# Designing a minibinder against a GNAT family N-acetyltransferase

The target was a GNAT family N-acetyltransferase from Bacillota, possibly a single domain of a longer protein.

Target sequence: MPDMLVKLYDLPDNSGLLAGLREKNIHIKRAMTADKSKLVDFVGAHFPENWRNESDCAFSRLPSNAFVAIKDKQIIGFALYDVVVRNFFGPTGVLEEYRGLGIGKALLLETLHAMHNEGYAYAIIGWVEAALDFYAKTVGAIAIPDSFPGPYRDLLALT

Starting minibinder, 63 residues: SDEELEARERRASKEFDELFDEVVPGDDMSTSGLPPADRARLRAALEERNALALEILRRAARR

In silico complex, binder last:
């Protein structure tokens, strides 16, 4: 369950994927503060409880540290950054019925591009389990040797 | 040489990318549903690419 390093200066362009999603009435946006409760409740309803806490944290600064996927005015996916520890991407998730459409990739790339635009040269994707090959393929992520449990050692559950 | 190491990394990266496209349907985020042999092939290819990428970074740090 390694952490993975991403070189933000080598990210692929996301514009074509975003255009394709727009044709399907799916939009990727940075979350506005006015929609905080909608995102926090969405995450709490569909994903682990600790992710709900991190989604709340994403509204501690402006602009927010949250990106959302929206269809028909409903949140169907999200990605966060700088909510676990600084410089970390994640958590991220897409509703099961909307998987396989490229939404997870679009959220990943928009969020990492935003991190690059803020001045980060690298990002860390933390605690990678089943998505390891996906991150390696999609953004050239490099697994960090001996990185588990890493900064997560300070979680109450790991003490 | 550094050029030889970088060429090896590019080849390992291409091999991983091609294998991913071969065995992973629809660009799924999870590979847990793949046959064990296909998961093992992906892991081996990625471990090689990963090791070469780390060595490139290690050499750059010595400059």
């Amino acid at each position: 369950m390694p952490d993975m390093l991403v070189k933000l200066y080598d990210l692929p362009d996301n514009s074509g994927l975003l255009a394709g999603l727009r044709e399907k009435n799916i939009h990727i946006k940075r979350a506005m503060t006015a929609d905080k409760s909608k995102l926090v409740d969405f995450v709490g309803a569909h994903f682990p409880e600790n992710w709900r806490n991190e989604s709340d944290c994403a509204f501690s600064r402006l602009p927010s540290n949250a990106f959302v996927a929206i269809k028909d005015k409903q949140i169907i996916g999200f990605a966060l950054y700088d909510v676990v520890v600084r410089n970390f991407f994640g958590p991220t998730g897409v509703l099961e019925e909307y998987r396989g459409l490229g939404i997870g990739k679009a959220l990943l790339l928009e969020t990492l591009h935003a991190m690059h635009n803020e001045g980060y040269a690298y990002a860390i994707i933390g605690w990678v389990e089943a998505a390891l090959d996906f991150y390696a393929k999609t953004v050239g992520a490099i697994a960090i040797p001996d990185s588990f449990p890493g900064p997560y050692r300070d979680l109450l559950a790991l003490t | 040489s550094d050029e030889e190491l970088e060429a090896r990394e590019r080849r390992a990266s291409k091999e991983f990318d091609e294998l991913f496209d071969e065995v992973v349907p629809g660009d799924d985020m999870s590979t847990s549903g793949l046959p064990p042999a296909d998961r093992a092939r992906l892991r081996a290819a990625l471990e090689e690419r990963n090791a070469l990428a780390l060595e490139i970074l290690r050499r750059a740090a010595r400059r």

The site centered on a target helix carrying L132, D133, F134, A136 and K137, flanked by A130 on one side and a loop running through A141, I142, A143 and P145 on the other. The binder met it with two helices and their connecting loop.

All structures and binding effects here were computed, and none was checked by experiment. Each mutant was made from, and compared with, the best design up to that point, called the working design.

## 1. F20→L and L46→V

F20, in the binder's first helix, lay against target D133, F134 and K137, while L46, in the second, touched target L132 and A136. Predicted affinity decreased sharply, and the starting sequence remained the working design. No reliable bound arrangement emerged. Shrinking two hydrophobic side chains at once may have left too little packing around the target helix.

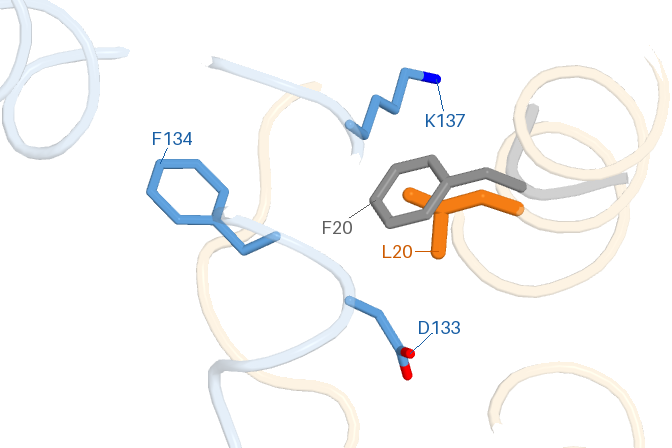
F20→L beside target D133, F134 and K137, with the old side chain gray, the new one orange and target residues blue. In every panel, a dashed line is a polar contact in that particular model; the description keeps to bonds found in a majority of the models.

## 2. L42→Q and L54→F

Both leucines sat in the binder's second helix, L42 against target D133 and L54 against target I142 and P145. The pair was predicted to impair binding severely and was dropped. The model could not place this mutant confidently, so the cause could have been added polarity at 42, added bulk at 54, or both.

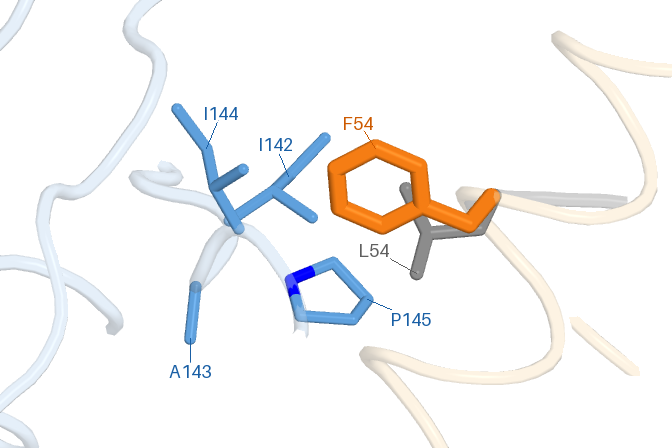
L54→F near target I142, A143, I144 and P145.

## 3. N50→V

N50, in the binder's second helix, rested on target I142 and A143 and hydrogen-bonded to the A143 backbone. This swap caused a large decrease in predicted affinity and was rejected. There was no trustworthy complex to inspect, but valine's side chain cannot form hydrogen bonds, which suggests that the amide had been an important anchor.

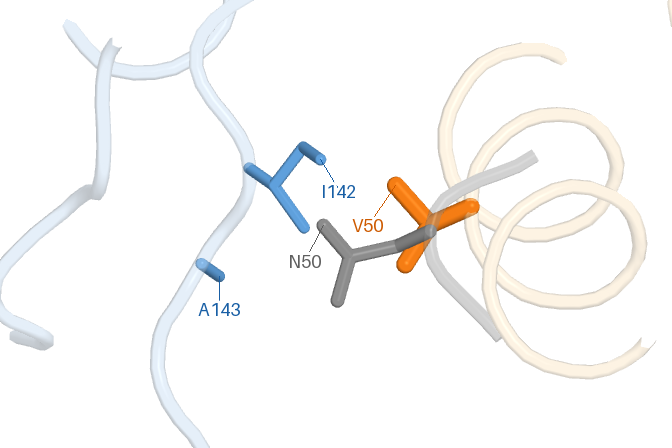
N50→V next to target I142 and A143.

## 4. L46→Q and L54→K

These binder leucines covered nonpolar target residues, L132 and A136 for L46, and I142 and P145 for L54. Predicted affinity fell steeply, and both leucines stayed. The binder's placement became uncertain. A polar amide and a charged amine were probably poor partners for those surfaces, though their effects could not be separated.

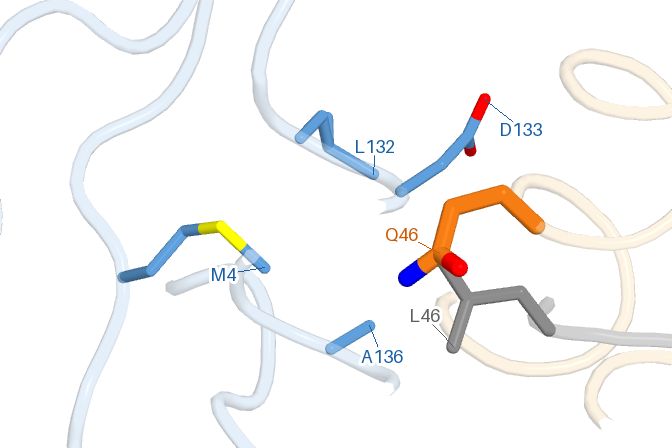
L46→Q among target M4, L132, D133 and A136.

## 5. F20→W

The ring of binder F20 contacted target D133, F134 and K137. Tryptophan was predicted to impair binding, so F20 was retained. W20 reached the same residues and binder D17 gained a salt bridge to target K137, but binder F16 and L42 lost touch with target D133. The larger ring may have displaced its neighbors.

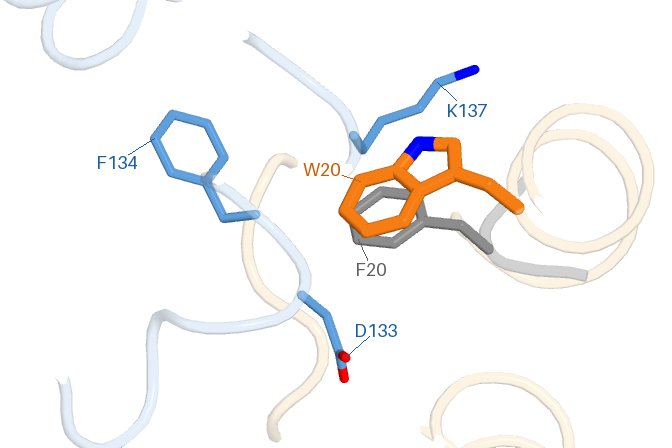
F20→W against target D133, F134 and K137.

## 6. D28→W and L42→T

D28, in the binder's loop, only grazed target F134, while L42 leaned on target D133. Predicted affinity decreased, and neither swap was kept. W28 still scarcely reached F134, and T42 hydrogen-bonded to D133. Binder R43 also formed a salt bridge with D133, and binder D27 and S30 met target G102 and A130, respectively. These gains left the decline unexplained.

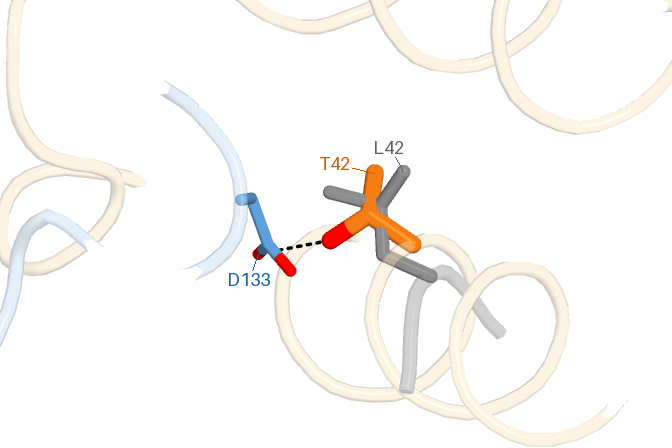
L42→T beside target D133.

## 7. L46→F

Binder L46 sat on target L132 and A136. With phenylalanine, predicted affinity was essentially unchanged, and leucine stayed. The ring kept both contacts and extended to target M4 and A143. The patch seemed to have room for a larger hydrophobic group without rewarding it.

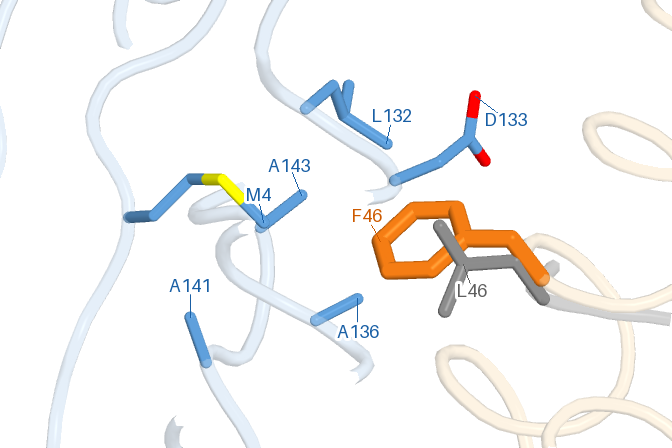
L46→F among target M4, L132, D133, A136, A141 and A143.

## 8. D17→N and D28→E

Both binder aspartates made only marginal contact, D17 from the first helix with target K137 and D28 from the loop with target F134. Together the swaps were predicted to improve binding, and this mutant became the working design. N17 settled against K137, whereas E28 remained peripheral. The neutral amide may have fitted better along the lysine, but neither swap was tested alone.

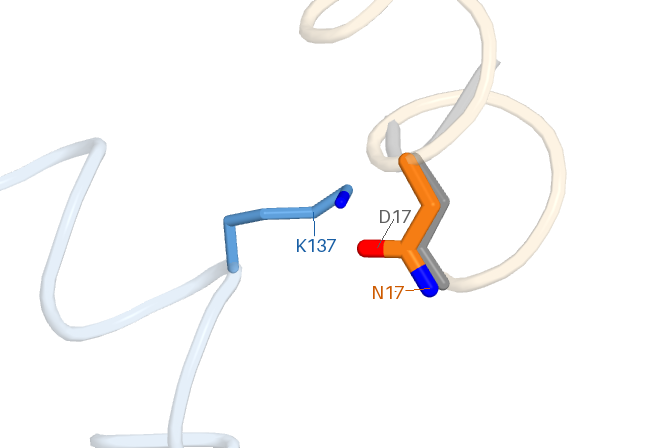
D17→N next to target K137.

## 9. G26→N and S30→D

In the binder's loop, G26 had no lasting target contact and S30 just brushed target A130. Predicted affinity increased, and both swaps were carried forward. N26 now lay against target G100 and D30 against A130, although binder T31 stopped packing against target D133. The pair may have seated the loop more closely, with each swap's share unknown.

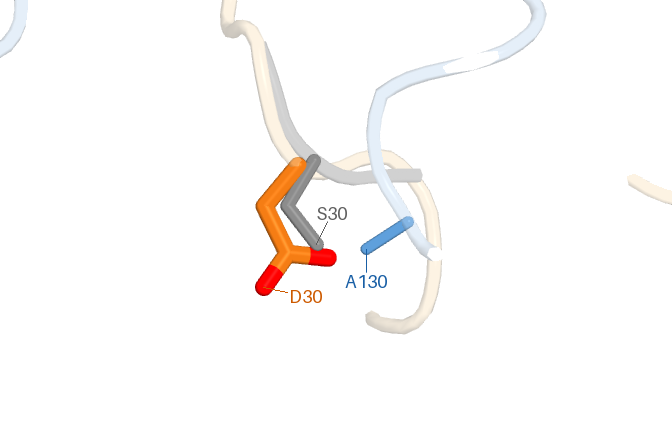
S30→D beside target A130.

## 10. L42→Q

This mutant changed only binder L42, which rested against target D133. The swap was predicted to impair binding and was discarded. Q42 hardly reached the aspartate. Although the partner was charged, close nonpolar packing against it seemed more useful here than a flexible polar group.

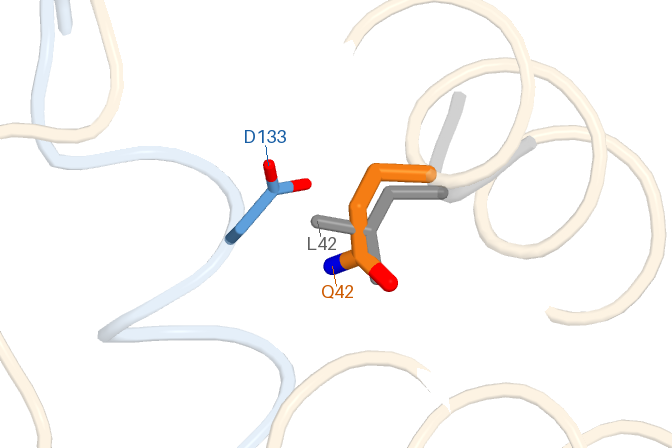
L42→Q near target D133.

## 11. N17→Y

Binder N17 lay along target K137. Tyrosine decreased predicted affinity, so asparagine remained. Y17 still touched K137 and binder D27 gained a salt bridge to it, while binder R49 lost its hydrogen bond to the target A136 backbone. The bulky ring may have shifted the fit, but these mixed changes gave no clear explanation.

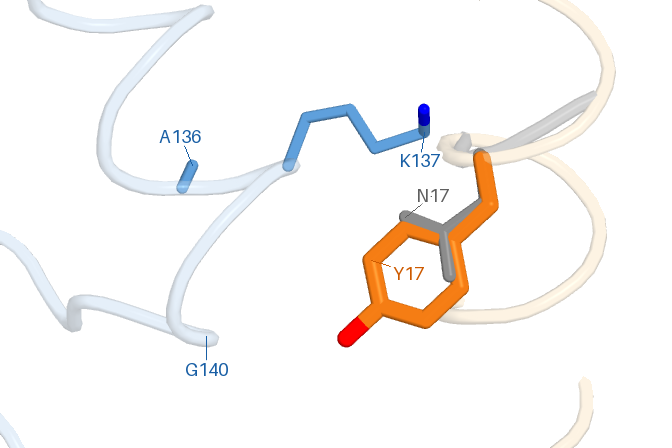
N17→Y near target A136, K137 and G140.

## 12. F20→D and D30→Y

Binder F20 covered target D133, F134 and K137, and binder D30 touched target A130. A large decrease in predicted affinity ruled this mutant out. D20, like binder D27, formed a salt bridge with K137, but it lost F134 and sat close to the like-charged D133. Y30 reached target R99 and V94, hydrogen-bonding to the latter's backbone. Meanwhile, binder N26 left target G100, and binder T31 lost its hydrogen bonds to A130 and D133. Charge repulsion and a displaced loop were both plausible causes.

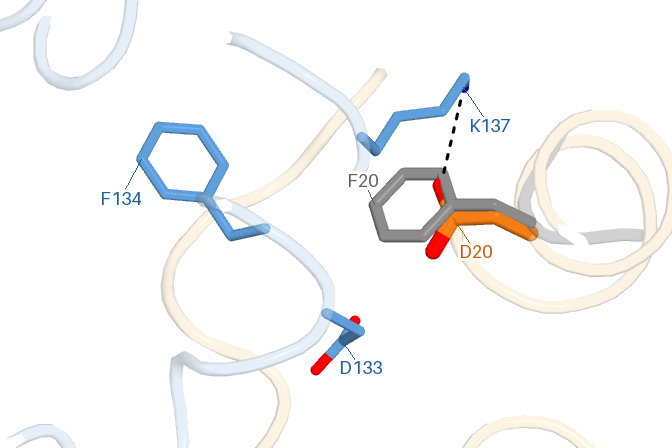
F20→D beside target D133, F134 and K137.

## 13. E28→F and R49→L

Binder E28 skimmed target R99, G100 and F134. R49, in the binder's second helix, hydrogen-bonded to the backbone of target A136 and A141. The combination was predicted to impair binding and was set aside. F28 rested on G100, but L49 found no steady partner. Losing arginine's hydrogen bonds may have outweighed the ring's new contact.

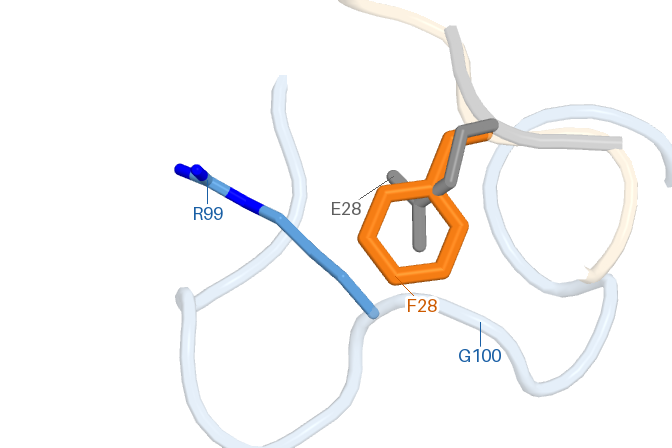
E28→F near target R99 and G100.

## 14. N17→D and R49→Q

Binder N17 touched target K137, while binder R49 reached the target backbone at A136 and A141. Predicted affinity dropped greatly, leaving the working design as it was. D17 still contacted K137, but Q49 made no lasting contact. Glutamine was probably too short to replace arginine, though restoring the aspartate at 17 may also have contributed.

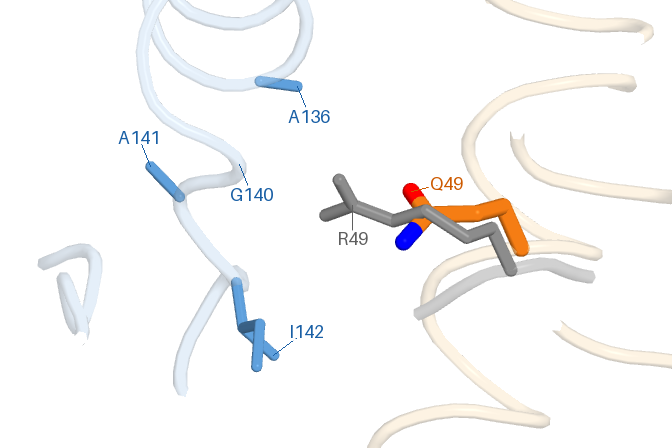
R49→Q near target A136, G140, A141 and I142.

## 15. F16→H

F16, in the binder's first helix, spanned target D133, A136 and K137. Histidine was predicted to improve binding and joined the working design. H16 both packed against D133 and hydrogen-bonded to it. Binder D27 gained a salt bridge to K137, while binder T31 and R49 lost hydrogen bonds to D133 and A136, respectively. A ring able to donate a hydrogen bond likely suited the carboxylate better than a purely nonpolar one.

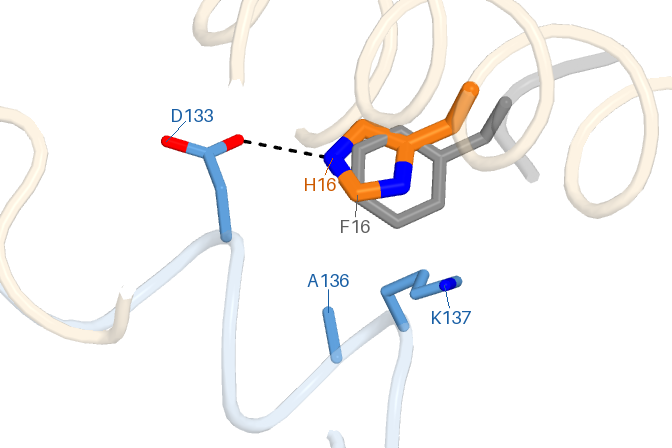
F16→H beside target D133, A136 and K137.

## 16. H16→F and N17→Q

Binder H16 hydrogen-bonded to target D133, and neighboring N17 rested on target K137. Predicted affinity decreased, so both residues stayed. F16 resumed its earlier contacts, and binder T31 and R49 recovered their hydrogen bonds, but Q17 only grazed K137. Binder E28 and T31 each lost a hydrogen bond to the target backbone, at G100 and A130, respectively. The result fitted a preference for histidine, though glutamine could also have mattered.

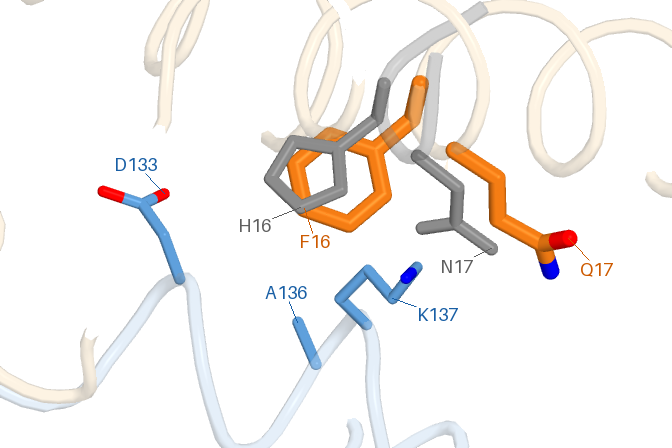
H16→F and N17→Q near target D133, A136 and K137.

## 17. L46→E

Binder L46 by now touched target L132, D133 and A136. Glutamate was predicted to impair binding and was not adopted. E46 kept only the L132 contact, while binder H16 gained one with target K137. A carboxylate was probably ill suited to a largely nonpolar patch bordered by an aspartate.

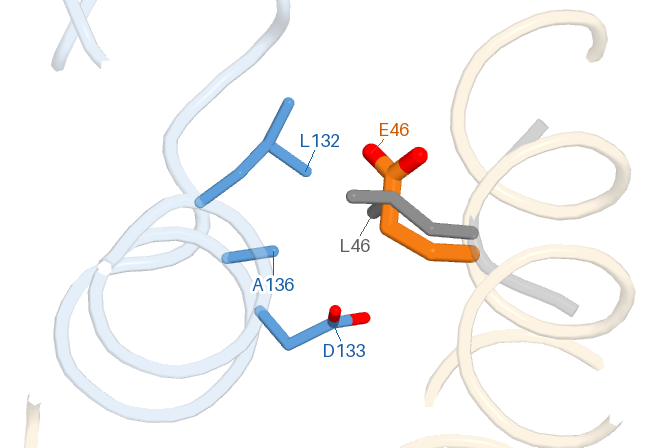
L46→E among target L132, D133 and A136.

## 18. S32→N

S32, in the binder's loop, made glancing contact with target A130. The swap left predicted affinity about the same, and serine was retained. N32 lay more fully against A130, but extra contact at this edge apparently added little.

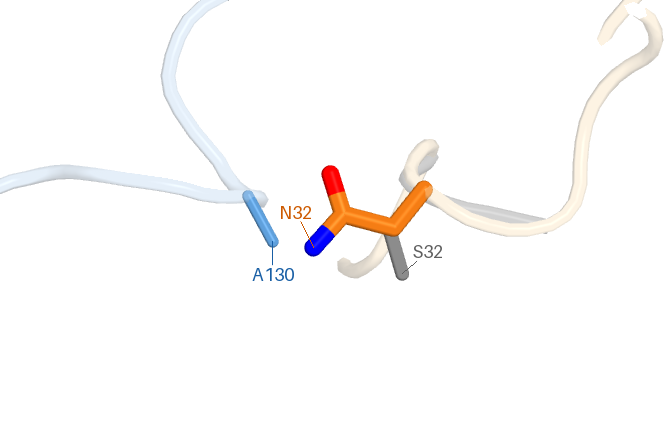
S32→N beside target A130.

## 19. E28→S and L46→A

Binder E28 hydrogen-bonded to the target G100 backbone, and binder L46 covered target L132, D133 and A136. This mutant showed a decrease in predicted affinity and was rejected. S28 lost the hydrogen bond and merely brushed target F134, while A46 barely reached L132 and D133. Both side chains were probably too short, though either could have dominated the loss.

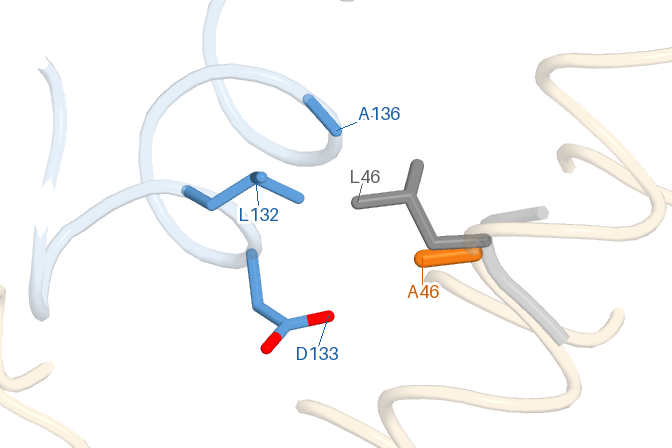
L46→A near target L132, D133 and A136.

## The best design

Mutant 15 was the best overall, carrying F16→H, D17→N, G26→N, D28→E and S30→D. Its interface was modeled with confidence, and its predicted affinity was far higher than that of the starting design.

Final sequence: SDEELEARERRASKEHNELFDEVVPNDEMDTSGLPPADRARLRAALEERNALALEILRRAARR

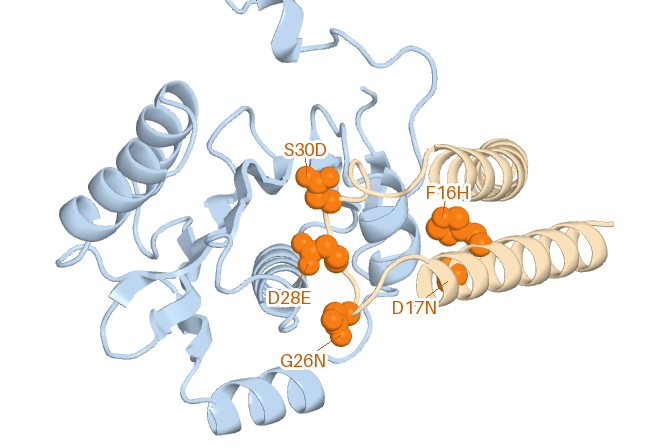
The final complex, with the target pale blue, the binder pale orange and side chains that differ from the start as orange spheres.

## What this target wants from a binder

The predictions favored hydrophobic packing around the target helix: phenylalanine at binder position 20 against target F134 and its neighbors, leucine at 42 against target D133, and leucine or phenylalanine at 46 over target L132 and A136. Binder L54 covered target I142 and P145, though it was only changed in paired swaps.

Favored polar contacts were specific: binder H16 to target D133, and binder N50 and, less certainly, R49 to the target backbone at A143 and A141. Target K137 was met by binder N17 and by salt bridges from binder D21 and D27. In the binder's loop, N26, E28 and D30, all gained in paired swaps, engaged target G100 and A130, alongside M29 on target F134 and T31 on the A130 backbone.

The predictions argued against acidic residues at binder positions 20 and 46, tyrosine at 17, tryptophan at 20, polar replacements for the interface leucines, and removal of the backbone-binding groups at 49 and 50. Additional contacts alone did not reliably increase predicted affinity.